# Antibody Fv variants against a Bacillales molybdopterin synthase sulfur carrier subunit

The target is the molybdopterin synthase sulfur carrier subunit from Bacillales.

Target sequence: MIKVLFFAHLKDAVGNEKVSVEETGWTVAELKNKMATDYGLEELNTVMTAVNEEFADDETVLSDGDTVAFIPPVSGG

Starting Fv, numbered sequentially along each chain: VH: QVQLVQSGAEVAKPGTSVKLSCKASGYIDDDNKDQWVKQRPGQGLEWIGTIHSDIDFVGYAQKFQGKATLTADKSSKTVYMHLSSLASEDSAVYYCARHVTYGGFFEDYWGQGTSVTVSS VL: DIVMTQSHLSMSTSLGDPVSITCKASQDIRRQLAWYQQKPGQSPRRLIYSGFRRDIGVPDRFTGSGAGTDFTFTISSVQAEDLAVYYCQQHTRTSRTFGGGTKLEIK

Modelled complex:
Amino acid sequence: MIKVLFFAHLKDAVGNEKVSVEETGWTVAELKNKMATDYGLEELNTVMTAVNEEFADDETVLSDGDTVAFIPPVSGG
Amino acid sequence: QVQLVQSGAEVAKPGTSVKLSCKASGYIDDDNKDQWVKQRPGQGLEWIGTIHSDIDFVGYAQKFQGKATLTADKSSKTVYMHLSSLASEDSAVYYCARHVTYGGFFEDYWGQGTSVTVSS
Amino acid sequence: DIVMTQSHLSMSTSLGDPVSITCKASQDIRRQLAWYQQKPGQSPRRLIYSGFRRDIGVPDRFTGSGAGTDFTFTISSVQAEDLAVYYCQQHTRTSRTFGGGTKLEIK
Repeated sequence: MIKVLFFAHLKDAVGNEKVSVEETGWTVAELKNKMATDYGLEELNTVMTAVNEEFADDETVLSDGDTVAFIPPVSGG
Repeated sequence: QVQLVQSGAEVAKPGTSVKLSCKASGYIDDDNKDQWVKQRPGQGLEWIGTIHSDIDFVGYAQKFQGKATLTADKSSKTVYMHLSSLASEDSAVYYCARHVTYGGFFEDYWGQGTSVTVSS
Repeated sequence: DIVMTQSHLSMSTSLGDPVSITCKASQDIRRQLAWYQQKPGQSPRRLIYSGFRRDIGVPDRFTGSGAGTDFTFTISSVQAEDLAVYYCQQHTRTSRTFGGGTKLEIK
């Protein structure tokens, strides 16, 4: 099971600050595609992704127990 | 029909600097992640660094910290690599590459390479 | 940085035969490994990422396997156009490191 954390405006778009995903072995890119499809999120291709509190790019492979955070860029306005 | 077009060959004197560019044309949207790779004549590939311009993040190989600096101009879809304090070992071909996502999968794009020659 | 080792500098094979190229990581990188092809006089091309996933447009004769520290790249039936140097690359988080390369020669 993967825990997904949403920050800033993504929380409002999803309606929750976190969700659980049962699939493991996906890449971050695959997870982003699933979350975008399930919640209608178009900004996920430009967010910073952290896996277990460390930056991870889209080829990163996820394992059971990982926590993934999607962190939008800080807006100046 | 995505293309990565790199700037032209450079000849430079030791101790000077050069700035190389990599511009995407005809690609789909907002993928500003560029990997930079060095290849000396007759030798293998070395990863220099990767820039994620949309999140202002750059990662460098330890060997290239202080040597290479990656920056981006988002409006022109261009990434730059600055090489400082040039020495003979900096003579190489430098490639840029992007891995563009489509629905959880990737397409691989490479520039044609830029030759840098450091000579006195 | 994580050191990637390809123990064979070159390998020779015949058209239509399978061939496997190995790569060893200095530490556990899970499945965070890519395989690149560079044909003579050309830019590199990524074939495999995340251990076994093919980039779009890569033929299915190219496969990757392994996890942890030991990885294998396989061409199931070698074609003439497969003459190239093959590199592994670890891609953990923010770091990437190439192996030294293995040149595939076709008899």

All structures and outcomes described here are computed, and remain plausible predictions without experimental verification.

## Design 1: heavy p.Asp29Lys

Heavy p.Asp29Lys, in CDR-H1, comes out ahead of the starting Fv in the prediction. Neither side chain steadily touches the target, so the charge reversal may act at a distance on its acidic surface. Heavy Lys33 gains a salt bridge to target Asp57, while heavy His99 loses its hydrogen bond to target Glu59. This design becomes the parent sequence.

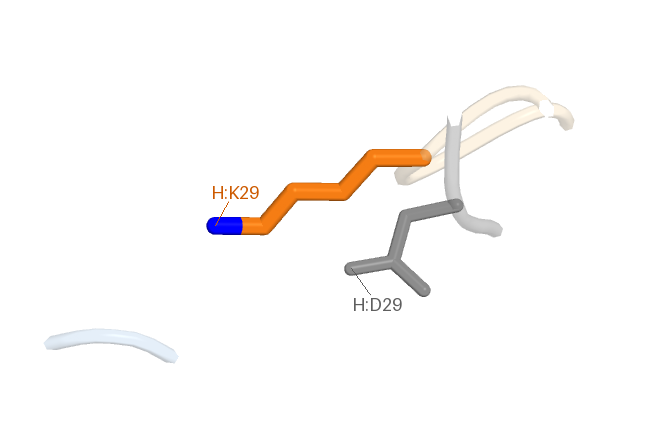
Heavy p.Asp29Lys, with the old side chain gray and the new one orange; target residues, blue in other close-ups, are too distant to draw. Here and below, any dashes link polar atoms that lie close in one sampled model; the text follows the consensus of the predictions, so the two can differ.

## Design 2: light p.Gln32Asn

With light p.Gln32Asn, in CDR-L1, predicted binding is improved. The shorter amide gives up packing against target Thr60 but still rests on Val61 and hydrogen-bonds to its backbone, perhaps with less flexibility to lose on binding. Light Arg46 also gains packing against target Glu59. The mutation is carried forward.

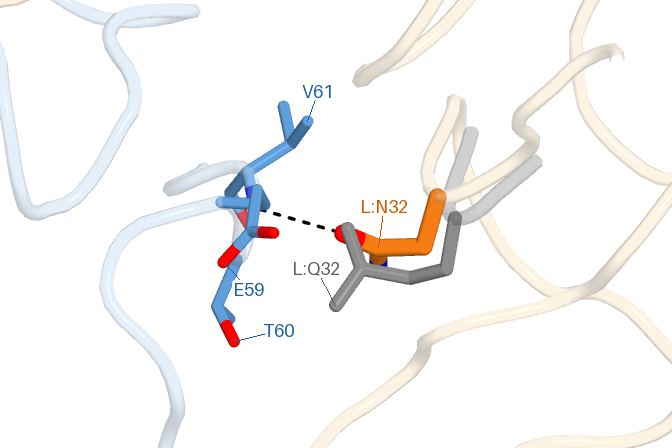
Light p.Gln32Asn beside target Glu59, Thr60 and Val61.

## Design 3: light p.Arg96Leu

Light p.Arg96Leu, in CDR-L3, is expected to hurt. Arginine forms salt bridges with target Asp57 and Glu59, whereas leucine makes no lasting contact. Depriving these carboxylates of a positive partner probably explains the loss, and arginine is retained.

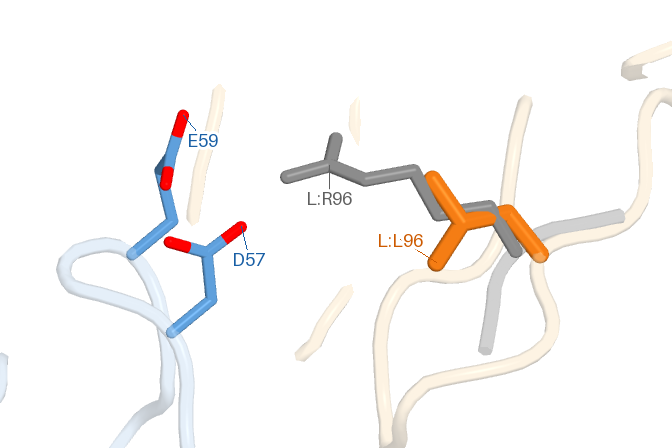
Light p.Arg96Leu with target Asp57 and Glu59.

## Design 4: light p.Ser50Phe

The CDR-L2 variant light p.Ser50Phe is predicted to bind far more weakly than the parent sequence. Serine hydrogen-bonds to the backbone of target Glu59, which phenylalanine's side chain cannot do. The ring may also be too bulky, but the variant's placement on the target is too uncertain to tell. Serine stays.

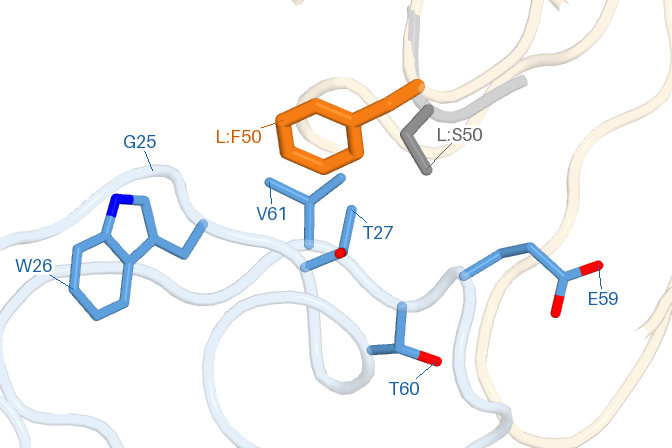
Light p.Ser50Phe laid onto the parent sequence's pose, near target Gly25 to Thr27 and Glu59 to Val61.

## Design 5: heavy p.Asp30Pro

Heavy p.Asp30Pro, in CDR-H1, leaves predicted binding essentially unchanged. Aspartate only grazes target Asn45 and proline has no stable contact, suggesting that this peripheral position contributes little. The mutation is not adopted.

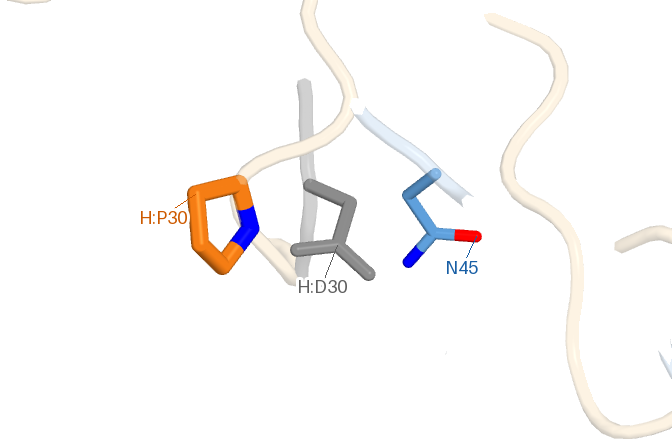
Heavy p.Asp30Pro near target Asn45.

## Design 6: heavy p.Lys33Ser

Heavy p.Lys33Ser, also in CDR-H1, comes out behind in the prediction. Lysine pairs with target Asp57 and Glu59, while the short, neutral serine engages neither. Light Arg30 also loses a hydrogen bond to the target Val61 backbone. The acidic patch again appears to favor a long, positive side chain, and lysine is kept.

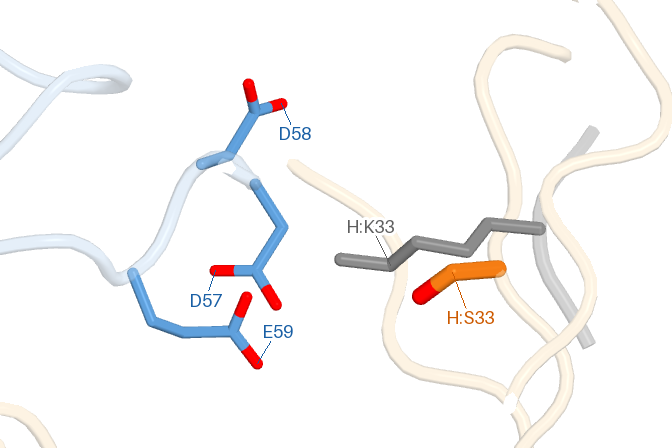
Heavy p.Lys33Ser with target Asp57, Asp58 and Glu59.

## Design 7: heavy p.Ile55Val, heavy p.Gly104Phe and light p.Arg96His

Combining heavy p.Ile55Val (CDR-H2), heavy p.Gly104Phe (CDR-H3) and light p.Arg96His (CDR-L3) is expected to give a much weaker binder. Valine keeps isoleucine's contact with target Met48 and adds target Phe55. Phenylalanine rests against target Glu30 and Asn33, which glycine only skims. Histidine, however, just brushes target Asp57, forfeiting arginine's salt bridges. That loss echoes design 3 and probably contributes, though the effects cannot be separated. None is retained.

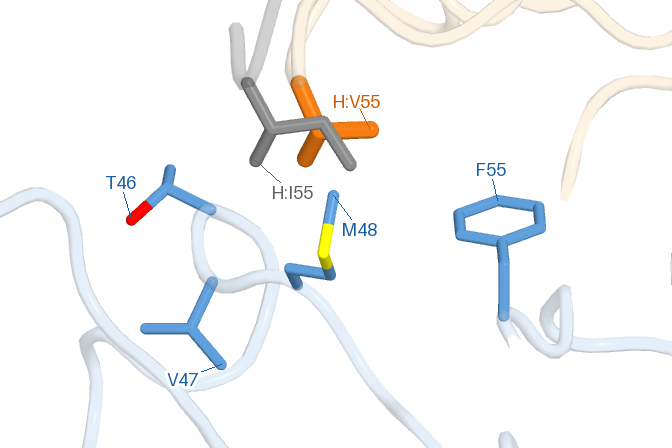
Heavy p.Ile55Val with target Thr46, Val47, Met48 and Phe55.

## Design 8: heavy p.His52Tyr

Predicted binding is about the same with heavy p.His52Tyr, in CDR-H2. Tyrosine preserves histidine's hydrogen bond to target Asp57 and adds packing against that residue and target Phe55. Either polar ring seems adequate, and the parent sequence stands.

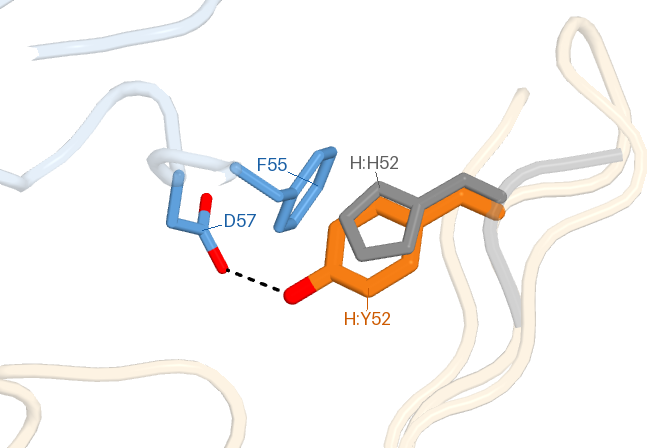
Heavy p.His52Tyr beside target Phe55 and Asp57.

## Design 9: heavy p.Ile55Phe, p.Gly103Lys and p.Phe106Val

The design with heavy p.Ile55Phe (CDR-H2), p.Gly103Lys and p.Phe106Val (both CDR-H3) is predicted to bind more tightly. At heavy position 55, the ring extends a contact with target Met48 to Val47 and Pro73, a nonpolar surface suited to a large hydrophobic residue. Lysine, like the glycine before it, only grazes target Asn33. Valine still lies against target Asp58 and Glu59 but relinquishes Ala29.

Heavy Thr101 now meets target Ala29 and hydrogen-bonds to Asp58, possibly using the vacated space, and heavy His99 regains its bond to target Glu59. No single mutation can be credited, and all three enter the parent sequence.

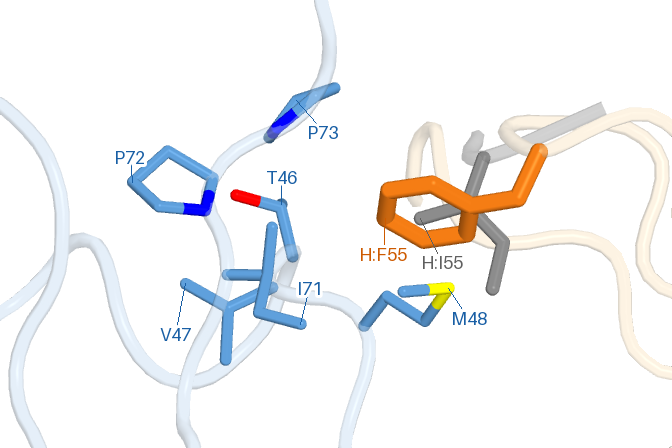
Heavy p.Ile55Phe among target Thr46 to Met48 and Ile71 to Pro73.

## Design 10: heavy p.Thr101Ser, heavy p.Gly104Tyr and light p.Ser50Gly

Heavy p.Thr101Ser and p.Gly104Tyr (CDR-H3), together with light p.Ser50Gly (CDR-L2), sharply reduce predicted binding. Heavy Ser101 keeps the hydrogen bond to target Asp58 but lacks threonine's methyl group and its packing on Ala29 and Asp58. Tyrosine settles against target Asn33, while light Gly50 loses the bond to the target Glu59 backbone. Any of these changes could contribute, and the set is discarded.

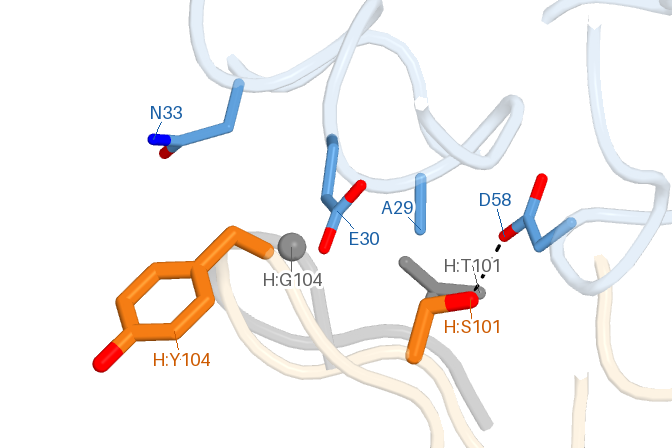
Heavy p.Gly104Tyr and p.Thr101Ser with target Ala29, Glu30, Asn33 and Asp58.

## Design 11: heavy p.Phe57Tyr

Heavy p.Phe57Tyr, in CDR-H2, comes out level with the parent sequence in the prediction. Both rings lie against target Phe55, and the added hydroxyl finds no partner on the target. Phenylalanine remains.

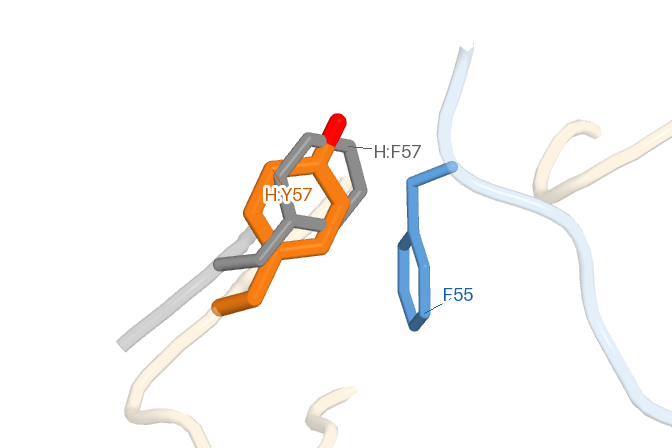
Heavy p.Phe57Tyr against target Phe55.

## Design 12: heavy p.Asp31Gly, heavy p.Phe57Ala and light p.Ser50Glu

A design carrying heavy p.Asp31Gly (CDR-H1), heavy p.Phe57Ala (CDR-H2) and light p.Ser50Glu (CDR-L2) falls far behind in the prediction. Glycine removes a negative charge near target Asp58, in principle a relief, but alanine loses contact with target Phe55. Glutamate trades serine's bond to the target Glu59 backbone for packing on Val61, with which light Arg30 and Asn32 lose contacts. The recurring loss of serine's bond is a plausible cause, although it is not isolated here. The parent sequence is kept.

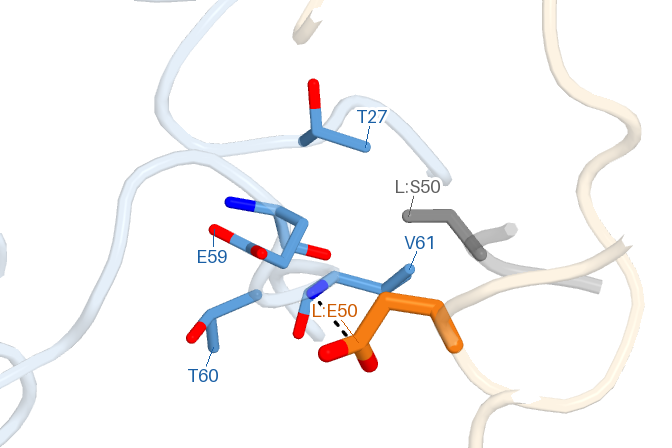
Light p.Ser50Glu with target Thr27, Glu59, Thr60 and Val61.

## Design 13: heavy p.Gly104Ile

On its own, heavy p.Gly104Ile in CDR-H3 is expected to yield a weaker binder. Isoleucine turns glycine's glancing contacts with target Glu30 and Asn33 into packing, but heavy Thr101 loses target Ala29. The loop may need glycine's backbone freedom to sit well against this helix. Glycine is retained.

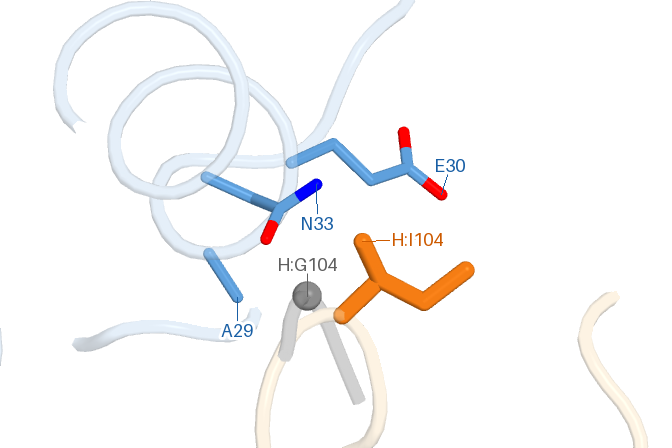
Heavy p.Gly104Ile beside target Ala29, Glu30 and Asn33.

## Design 14: heavy p.Phe57Thr

Heavy p.Phe57Thr, in CDR-H2, is expected neither to help nor to hurt appreciably. Threonine makes only marginal contact with target Phe55, suggesting that the original ring packing adds little. The parent sequence is unaltered.

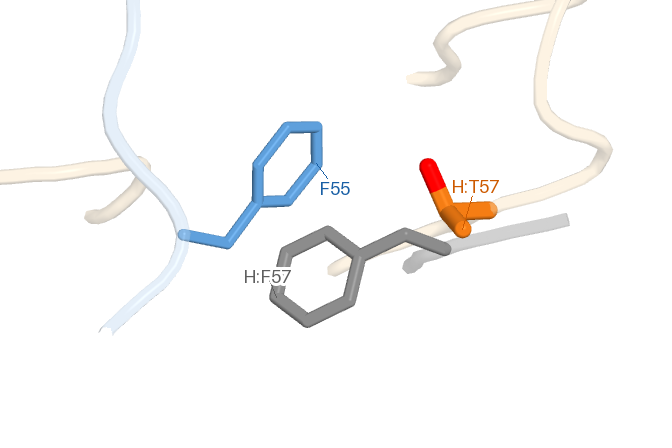
Heavy p.Phe57Thr near target Phe55.

## Design 15: heavy p.Phe57Val

With heavy p.Phe57Val at the same site, predicted binding is virtually unchanged. Valine maintains the nonpolar contact with target Phe55, while light Arg93 loses packing against target Ala56. An aromatic ring appears dispensable here, but the mutation offers no gain and is left out.

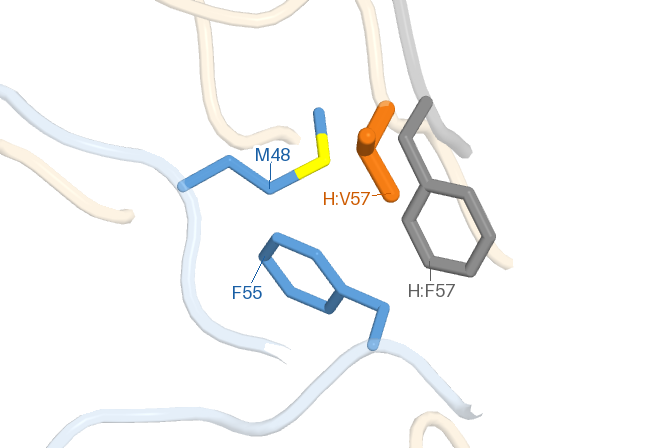
Heavy p.Phe57Val with target Met48 and Phe55.

## Design 16: heavy p.His99Asp, p.Gly104Ser and p.Val106Ala

The CDR-H3 combination of heavy p.His99Asp, p.Gly104Ser and p.Val106Ala is expected to hurt greatly. Aspartate replaces a hydrogen bond to target Glu59 with a nearby like charge. Serine makes no consistent contact, alanine loses valine's packing against target Asp58 and Glu59, and heavy Thr101 no longer bonds to target Asp58. Repulsion and lost packing may both matter, and none of the mutations is adopted.

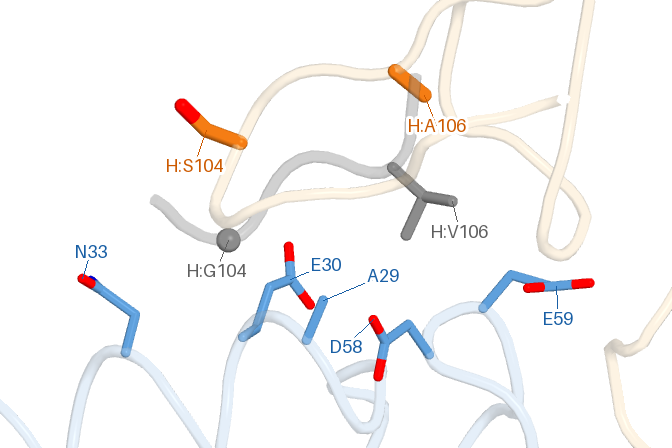
Heavy p.Val106Ala and p.Gly104Ser with target Ala29, Glu30, Asn33, Asp58 and Glu59.

## Resulting sequence and interface preferences

Design 9 is the best overall, with a confidently modelled interface and predicted binding far better than that of the starting Fv. It carries heavy p.Asp29Lys, p.Ile55Phe, p.Gly103Lys and p.Phe106Val, plus light p.Gln32Asn.

Final Fv: VH: QVQLVQSGAEVAKPGTSVKLSCKASGYIKDDNKDQWVKQRPGQGLEWIGTIHSDFDFVGYAQKFQGKATLTADKSSKTVYMHLSSLASEDSAVYYCARHVTYKGFVEDYWGQGTSVTVSS VL: DIVMTQSHLSMSTSLGDPVSITCKASQDIRRNLAWYQQKPGQSPRRLIYSGFRRDIGVPDRFTGSGAGTDFTFTISSVQAEDLAVYYCQQHTRTSRTFGGGTKLEIK

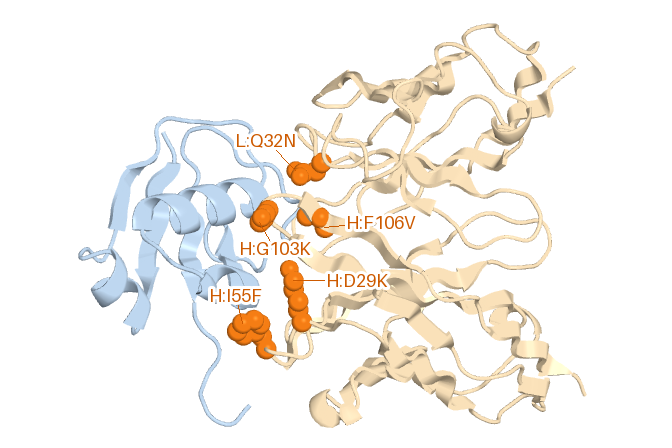
The final complex, with the target pale blue, the binder pale orange and side chains that differ from the start as orange spheres.

The predictions favor positive charges and hydrogen-bond donors around target Asp57, Asp58 and Glu59. Light Arg96 supplies salt bridges there, while heavy His52, His99 and Thr101 supply hydrogen bonds. Heavy Lys33 is preferred to serine, although its salt bridges are not evident in the final model. Light Arg30, Arg53 and Arg93 pair with target Asp66, Glu30 and Glu54, respectively, but are never varied.

Small polar side chains suit the exposed target backbone, with light Ser50 bonding to Glu59 and light Asn32 to Val61. Heavy Phe55 covers target Val47, Met48 and Pro73, and heavy Val106 lies against target Asp58 and Glu59, though their benefit is seen only in combination with heavy Lys103. Heavy positions 30, 52 and 57 tolerate the single substitutions tried.

The predictions argue against removing positive charge from the residues facing the acidic patch, replacing light Ser50 or adding a side chain at heavy Gly104. On less direct evidence, they also disfavor placing a carboxylate beside target Glu59.